# Side-chain swaps in a minibinder against TsaE

The target was tRNA threonylcarbamoyladenosine biosynthesis protein TsaE from Halobacteroidaceae.

Target sequence: MIKINTSNPEETFKVGEELGKKLAPGDIVCLQGDLGAGKTSLAKGICAGLGVKGDITSPTYTIVNEYRGKYKVNHMDLYRIRREDELFDLGFEDYLYGDGVTIIEWPDKSGSLMPDQYLDINLRGEGTDREIRIIPQANKFIELMAELKKDVDVSNR

Starting minibinder sequence: MLTAQQVVRRLLPLAQAGDDRAFYDLAASFYGGSDSRMRQLYAAIANDPDLTPAEKYLIKRGLWRVRKEYKQRQRARQERQQ

Backbone model:
Amino acid sequence: MIKINTSNPEETFKVGEELGKKLAPGDIVCLQGDLGAGKTSLAKGICAGLGVKGDITSPTYTIVNEYRGKYKVNHMDLYRIRREDELFDLGFEDYLYGDGVTIIEWPDKSGSLMPDQYLDINLRGEGTDREIRIIPQANKFIELMAELKKDVDVSNR
Amino acid sequence: MLTAQQVVRRLLPLAQAGDDRAFYDLAASFYGGSDSRMRQLYAAIANDPDLTPAEKYLIKRGLWRVRKEYKQRQRARQERQQ
């Protein structure tokens, strides 16, 4: 686990950017936290770190926004999902099992279809301060976590 | 052990026939609760030159149901063990 404190959305974005540089095809990142916790700022950073250019907008109403960086990038927000069969209609498993990087906000809405291997990121905060906890839910993230910790520790010194 | 491609090819006629039990038994045996195994099935579907889009959809719909049912059965077994 890595714990990172940020004081503004720019710092939260930067954490996402450093993480995004280290992601590989098929990786799934789940973003946990209340409304306003900074999930979208972090997701935009991750997209930027993956080399996505141009406007990155919240997928709260579109549910999925697709981008191209060095890989295909799928940014999902499941907040509005009410039933698991809506996930099939969306093509949820095509995104999970495809060759892109997938970022999921409100992942608990996937219910029984929750992936078994992902990077779990918990955001919370008050005012402009945020705590970002990054938790690997698979052994394949061990090297990524070690590299991220070195970059974050250097940055915070 | 069957390859993911061999499994997909056997799943298609079961889906077309509406044989949900045979479909589940074959798919669940390969899947085993592993998203890595399910990824192999999805890759085999995507890369098969002989499957039409409708056939791919039909197999994926079956696989989606298998994954849901498998996880429901796992949850029920865990609850009984308490």

Every structure and binding outcome here came from computational prediction, and none was measured.

## Trial 1: R21E and W64F

Binder R21, on helix 2, had no lasting target contact, while W64, on helix 4, lay against target E84, D85, F88, E93 and L113. Predicted binding by the R21E/W64F variant trailed that of the starting design, which remained the reference.

The binder docked differently, with F64 against target E93, D94 and Y97 and E21 still out of contact. The smaller ring may have filled the tryptophan's site poorly, although neither swap was tested alone.

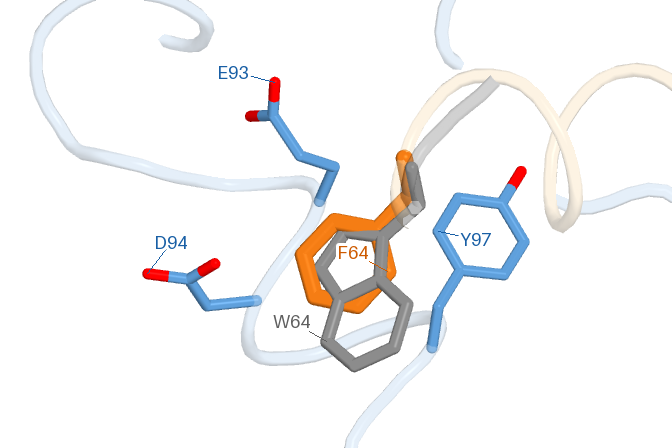
W64F (old side chain gray, new orange) with target E93, D94 and Y97 (blue), the old binder overlaid on the new pose. Dashes in these pictures mark polar contacts in a single prediction; the text counts only contacts that most of the models share.

## Trial 2: R67E and K71Y

On binder helix 4, R67 formed a salt bridge with target E93 and hydrogen bonds to Y97 and the L113 and M114 backbone. Binder K71 bonded to the target backbone at S112 and M114. Versus the reference, R67E/K71Y was predicted to be much the weaker binder.

No reliable docking arrangement emerged. Glutamate cannot donate arginine's hydrogen bonds and was plausibly repelled by target E93, but losing the lysine may also have mattered.

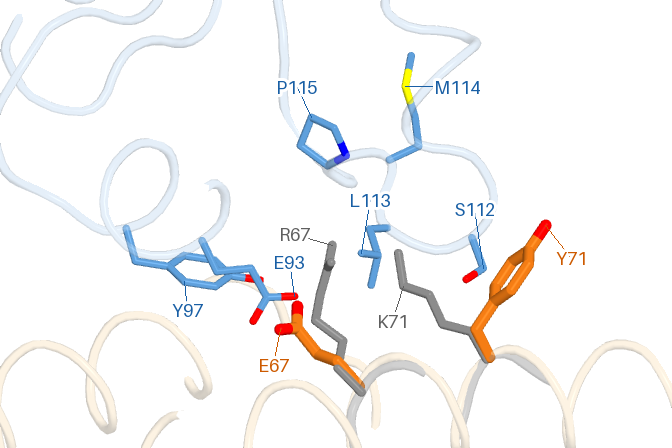
R67E and K71Y overlaid on the earlier pose, with target E93, Y97, S112, L113 and M114.

## Trial 3: K60Q and R61W

Binder K60, also on helix 4, paired with target D94, and its neighbor R61 rested on target F88. As far as modelled binding went, K60Q/R61W was highly detrimental.

In a new pose, both residues met target Y97, and Q60 also touched target P115. Removing two positive charges probably weakened the match to this acidic surface.

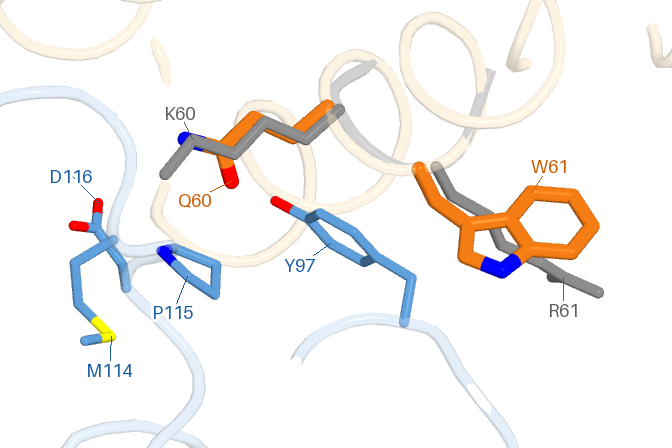
K60Q and R61W with target Y97, M114, P115 and D116, the old binder overlaid on the new pose.

## Trial 4: K60N and R61Y

The same binder pair, which contacted target D94 and F88, became asparagine and tyrosine. What these swaps did, basically, was reduce predicted binding.

The binder again moved, setting both residues against target Y97, with N60 hydrogen-bonded to target D116. Lost charge could account for this result too, though the contacts did not establish why the drop was smaller than in trial 3.

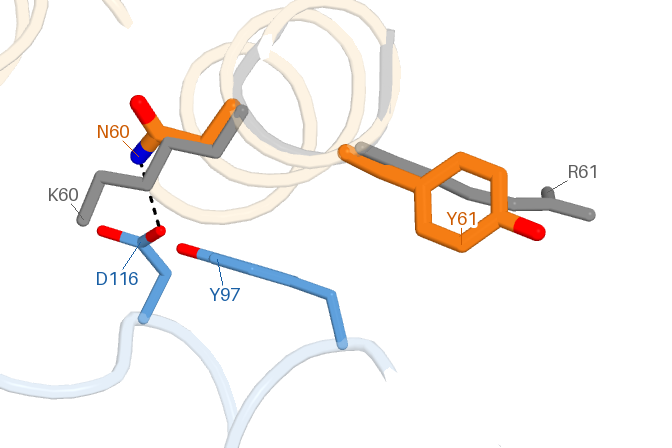
K60N and R61Y with target Y97 and D116, the old binder overlaid on the new pose.

## Trial 5: W64R and K68I

Binder W64 covered the target patch around F88 and L113. One turn along, K68 formed a salt bridge with target E84 and also touched L113. In the modelled complex, W64R/K68I was a roughly affinity-neutral change, and it was not carried forward.

R64 kept contact with target F88 and L113, paired with E93 and hydrogen-bonded to the E84 backbone, while I68 leaned on target L113. Elsewhere, binder R67 gained a salt bridge to target D116, but binder D35 and Y42 lost hydrogen bonds. The gains and losses may have cancelled.

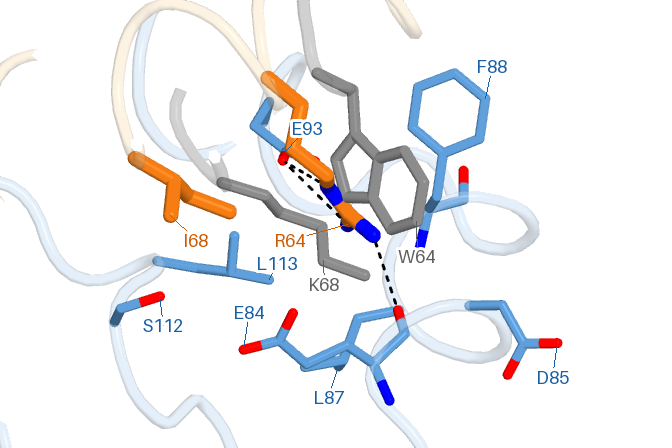
W64R and K68I with target E84, F88, E93 and L113.

## Trial 6: S36D and M38Y

On binder helix 3, S36 made no consistent target contact and M38 lay against target Y97. The predicted binding call for S36D/M38Y was a gain, and this variant became the reference.

Y38 still touched target Y97 and added a hydrogen bond to E93, which methionine could not offer. That bond may have helped, as may a new one from binder Y57 to target D89, though binder D35 lost its hold on target Y97. D36 stayed out of contact, but its contribution could not be separated.

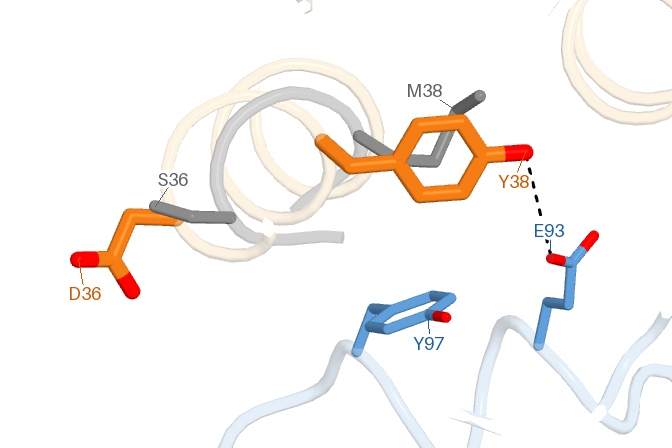
M38Y and S36D with target E93 and Y97.

## Trial 7: R39I and R61W

Binder R39, on helix 3, touched target Y97 and bonded to the G26 and L96 backbone. Binder R61 now paired with target D85 as well as resting on F88. Computed binding by R39I/R61W fell short of the reference's.

The binder reoriented, putting I39 on target F88 and W61 on target Y97. Each position had taken the other's aromatic partner, suggesting that the arginines' polar contacts helped set the orientation.

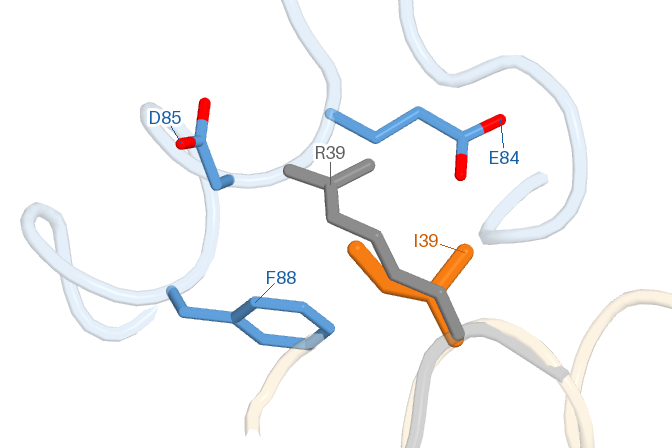
R39I with target E84, D85 and F88, the old binder overlaid on the new pose.

## Trial 8: R39V and R61Q

Valine replaced binder R39, which had bonded to the target backbone, and glutamine replaced R61, the partner of target D85 and F88. Against the reference, this variant was expected to be a far weaker binder.

The pose changed, with V39 on target F88 and Q61 touching target Y97 and bonding to its backbone. Glutamine is polar but cannot form a salt bridge, so missing charge was again a plausible cause.

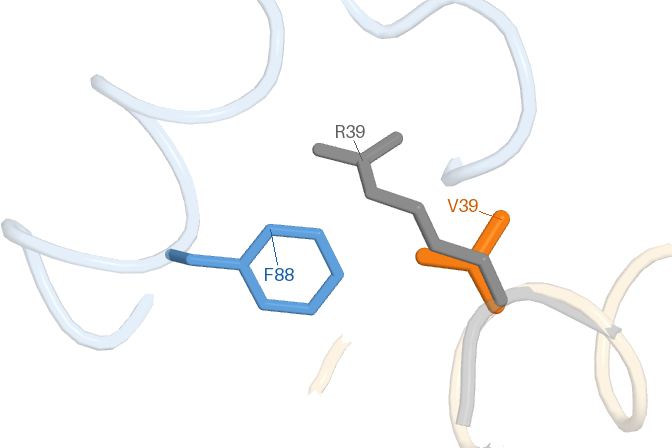
R39V with target F88, the old binder overlaid on the new pose.

## Trial 9: Y57I and R61I

Binder Y57 and R61 both met target F88 from helix 4, with the tyrosine bonded to target D89 and the arginine to target D85. For predicted binding, Y57I/R61I was severely detrimental.

Neither isoleucine held a contact, and binder K60, W64 and R67 each lost an interaction. These short, branched side chains probably could not reach target F88, however well their hydrophobicity suited it.

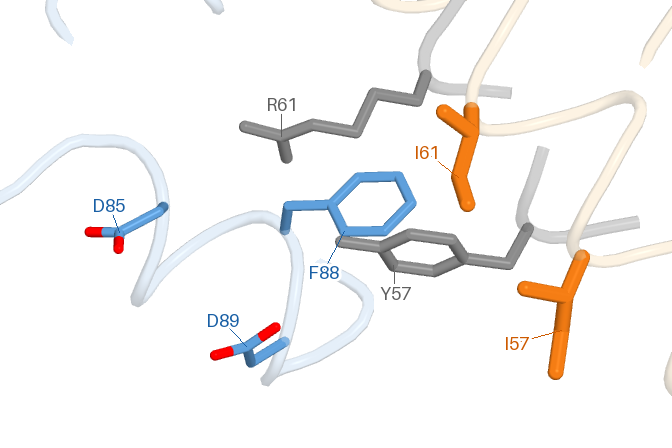
R61I and Y57I with target D85, F88 and D89.

## Trial 10: R39Y and Y42N

Binder R39 contacted target G26, L96 and Y97. A turn further along helix 3, Y42 hydrogen-bonded to target E93 and lay against E93, D94 and Y97. In essence, R39Y/Y42N sharply reduced modelled binding.

The variant could not be placed on the target with confidence. Asparagine may have been too short to replace the tyrosine, and a ring at binder position 39 may have fitted poorly.

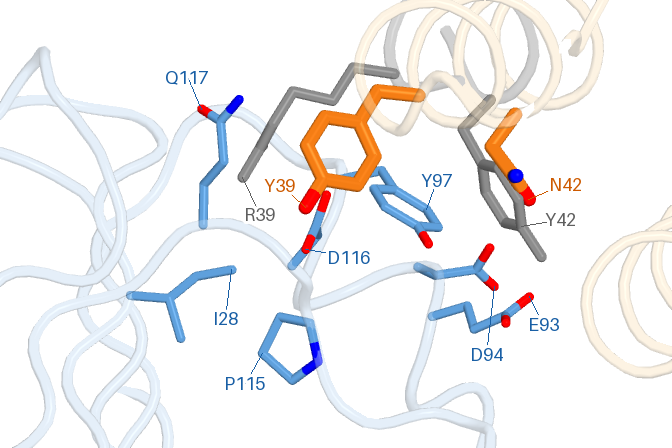
R39Y and Y42N with target E93, D94, Y97 and D116.

## Trial 11: D35Y and K68R

Binder D35, on helix 3, touched target Q117 and sat near the like charge of target D116. Binder K68 now rested on target S112. For the computed complex, D35Y/K68R was an affinity-enhancing change, and it was carried forward as the reference.

Y35 lay across target Y97, D116 and Q117, R68 stayed on target S112, and binder R67 regained its salt bridge with target E93. Exchanging charge repulsion for a broad aromatic contact was a likely benefit, though K68R may have shared the credit.

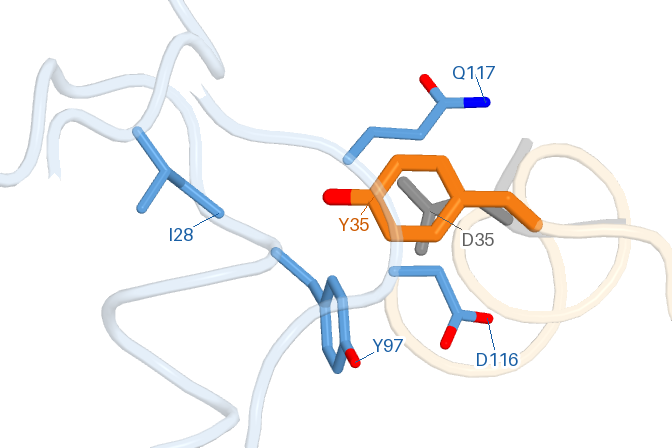
D35Y with target I28, Y97, D116 and Q117.

## Trial 12: Y35F and Y57N

Binder Y35 touched target Y97, D116 and Q117, while Y57 engaged target F88 and D89. The computed binding call for Y35F/Y57N was a large loss.

F35 kept the same partners, but N57 only grazed target F88 and made no bond to D89. Binder R61 switched its salt bridge from target D85 to D89. The contacts pointed toward position 57 without ruling out a cost at 35.

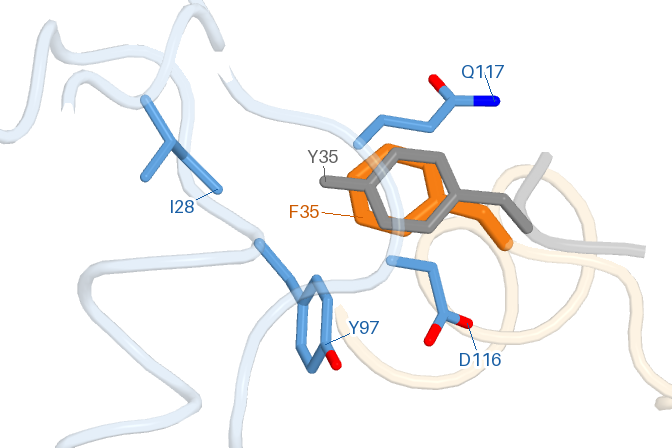
Y35F with target I28, Y97, D116 and Q117.

## Trial 13: Y42T and W64Y

Binder Y42 bonded to target E93 and touched Y97. Binder W64 covered target E84, D85, F88 and L113 and hydrogen-bonded to S112. Predicted binding by Y42T/W64Y lagged far behind that of the reference.

The binder settled differently, with T42 at target S112 and L113, and Y64 at target E93, D94 and Y97. Shrinking an aromatic residue on each helix probably removed packing that favored the earlier pose.

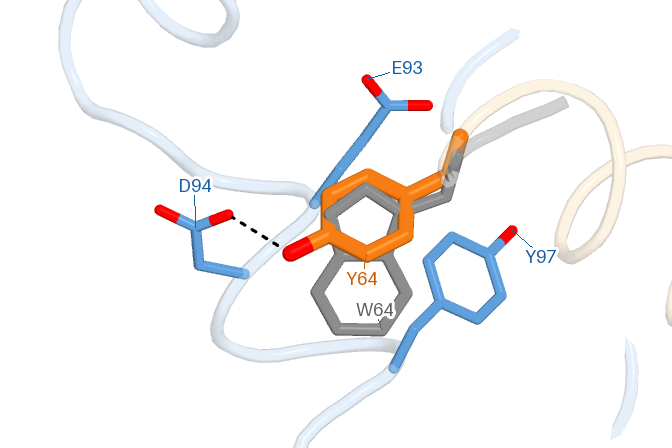
W64Y with target E93, D94 and Y97, the old binder overlaid on the new pose.

## Trial 14: R39K and K71S

In this reference, binder R39 leaned on target Y97 and binder K71 formed a salt bridge with target D116. By comparison, R39K/K71S was modelled as a much weaker binder.

K39 still touched target Y97, whereas S71 had no stable partner. The missing salt bridge was the most evident explanation, although lysine may also have been an imperfect substitute at 39.

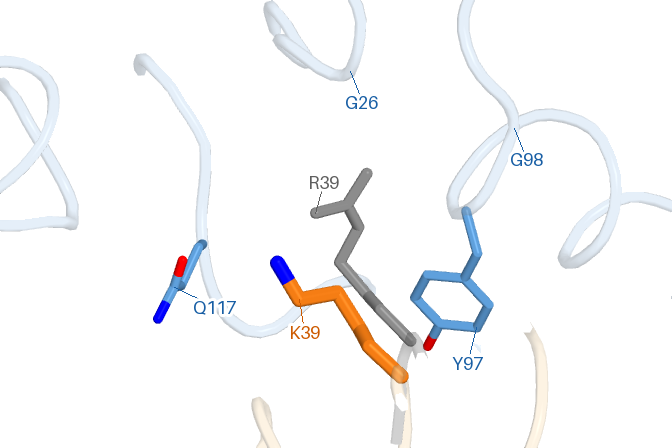
R39K with target G26, Y97, G98 and Q117.

## Trial 15: Y38M and W64F

Binder Y38, which rested on target Y97, reverted to methionine, and W64, on the patch around target F88 and L113, became phenylalanine. As far as expected binding went, the pair was strongly detrimental.

The pose shifted, leaving M38 just brushing target F88 and F64 on target E93, D94 and Y97. Binder Y57 and R61 lost their bonds to target D89 and D85. Position 64 had moved the same way in trials 1 and 13, suggesting that a single ring held its site poorly.

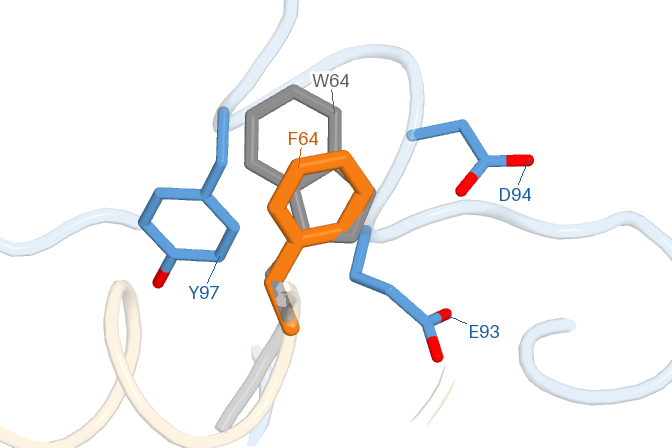
W64F with target E93, D94 and Y97, the old binder overlaid on the new pose.

## Trial 16: R61K and K71M

Binder R61 and K71 formed salt bridges with target D85 and D116, respectively. What R61K/K71M did was greatly reduce predicted binding.

K61 stayed on target F88 but no longer paired with D85, and M71 scarcely reached target D116. Losing both bridges probably explained the drop. Charge alone did not preserve the bridge at 61, perhaps because lysine lacks arginine's reach and geometry.

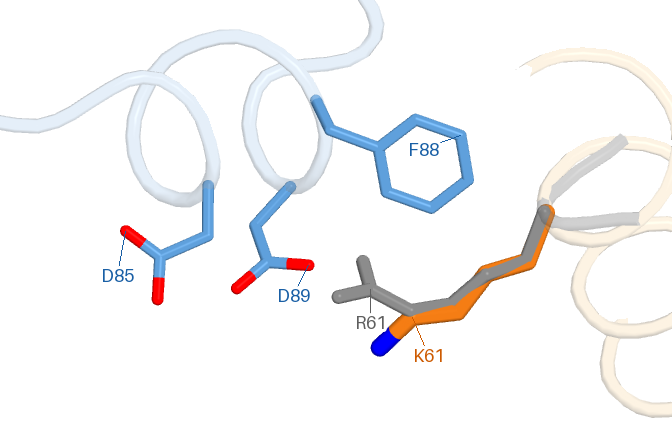
R61K with target D85, F88 and D89.

## Trial 17: Y35F and Y57H

Binder Y35 lay on target Y97, D116 and Q117, and Y57 touched target F88 while bonding to D89. The modelled binding call for Y35F/Y57H was a heavy loss.

F35 retained its contacts and H57 still met target F88, but the bond to target D89 was gone. That bond may have been important. Because trial 12 also included Y35F, however, the hydroxyl at either position could have mattered.

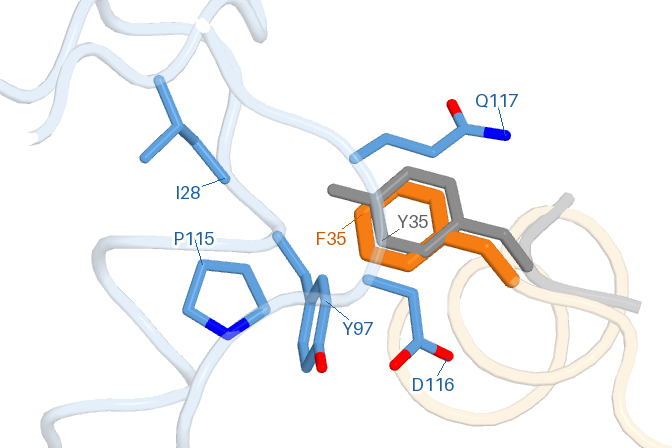
Y35F with target I28, Y97, P115, D116 and Q117.

## The final design and what the predictions favored

The best design came from trial 11 and carried D35Y, S36D, M38Y and K68R. It had a confidently modelled interface and was predicted to bind far better than the start.

Final sequence: MLTAQQVVRRLLPLAQAGDDRAFYDLAASFYGGSYDRYRQLYAAIANDPDLTPAEKYLIKRGLWRVRREYKQRQRARQERQQ

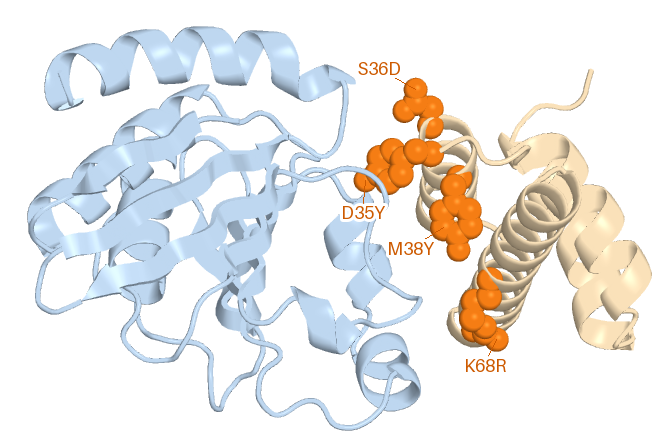
The final complex, with the target pale blue, the binder pale orange and side chains that differ from the start as orange spheres.

Because swaps came in pairs, preferences at single positions remained inferences. On binder helix 3, the predictions favored tyrosines at 35, 38 and 42, gathered with R39 around target Y97, with Y42 also bonding to target E93. On helix 4, they favored Y57 and W64 against target F88, each adding a hydrogen bond, although arginine at 64 was tolerated alongside K68I.

The target's acidic surface was best matched by long, basic binder residues: K60 for target D94, R61 for target D85, R67 for target E93 and D116, and K71 for target D116. The predictions argued against acidic residues at binder positions 35 and 67, smaller side chains at 42 and 57, a single ring at 64, and replacing R39 or those salt-bridging residues.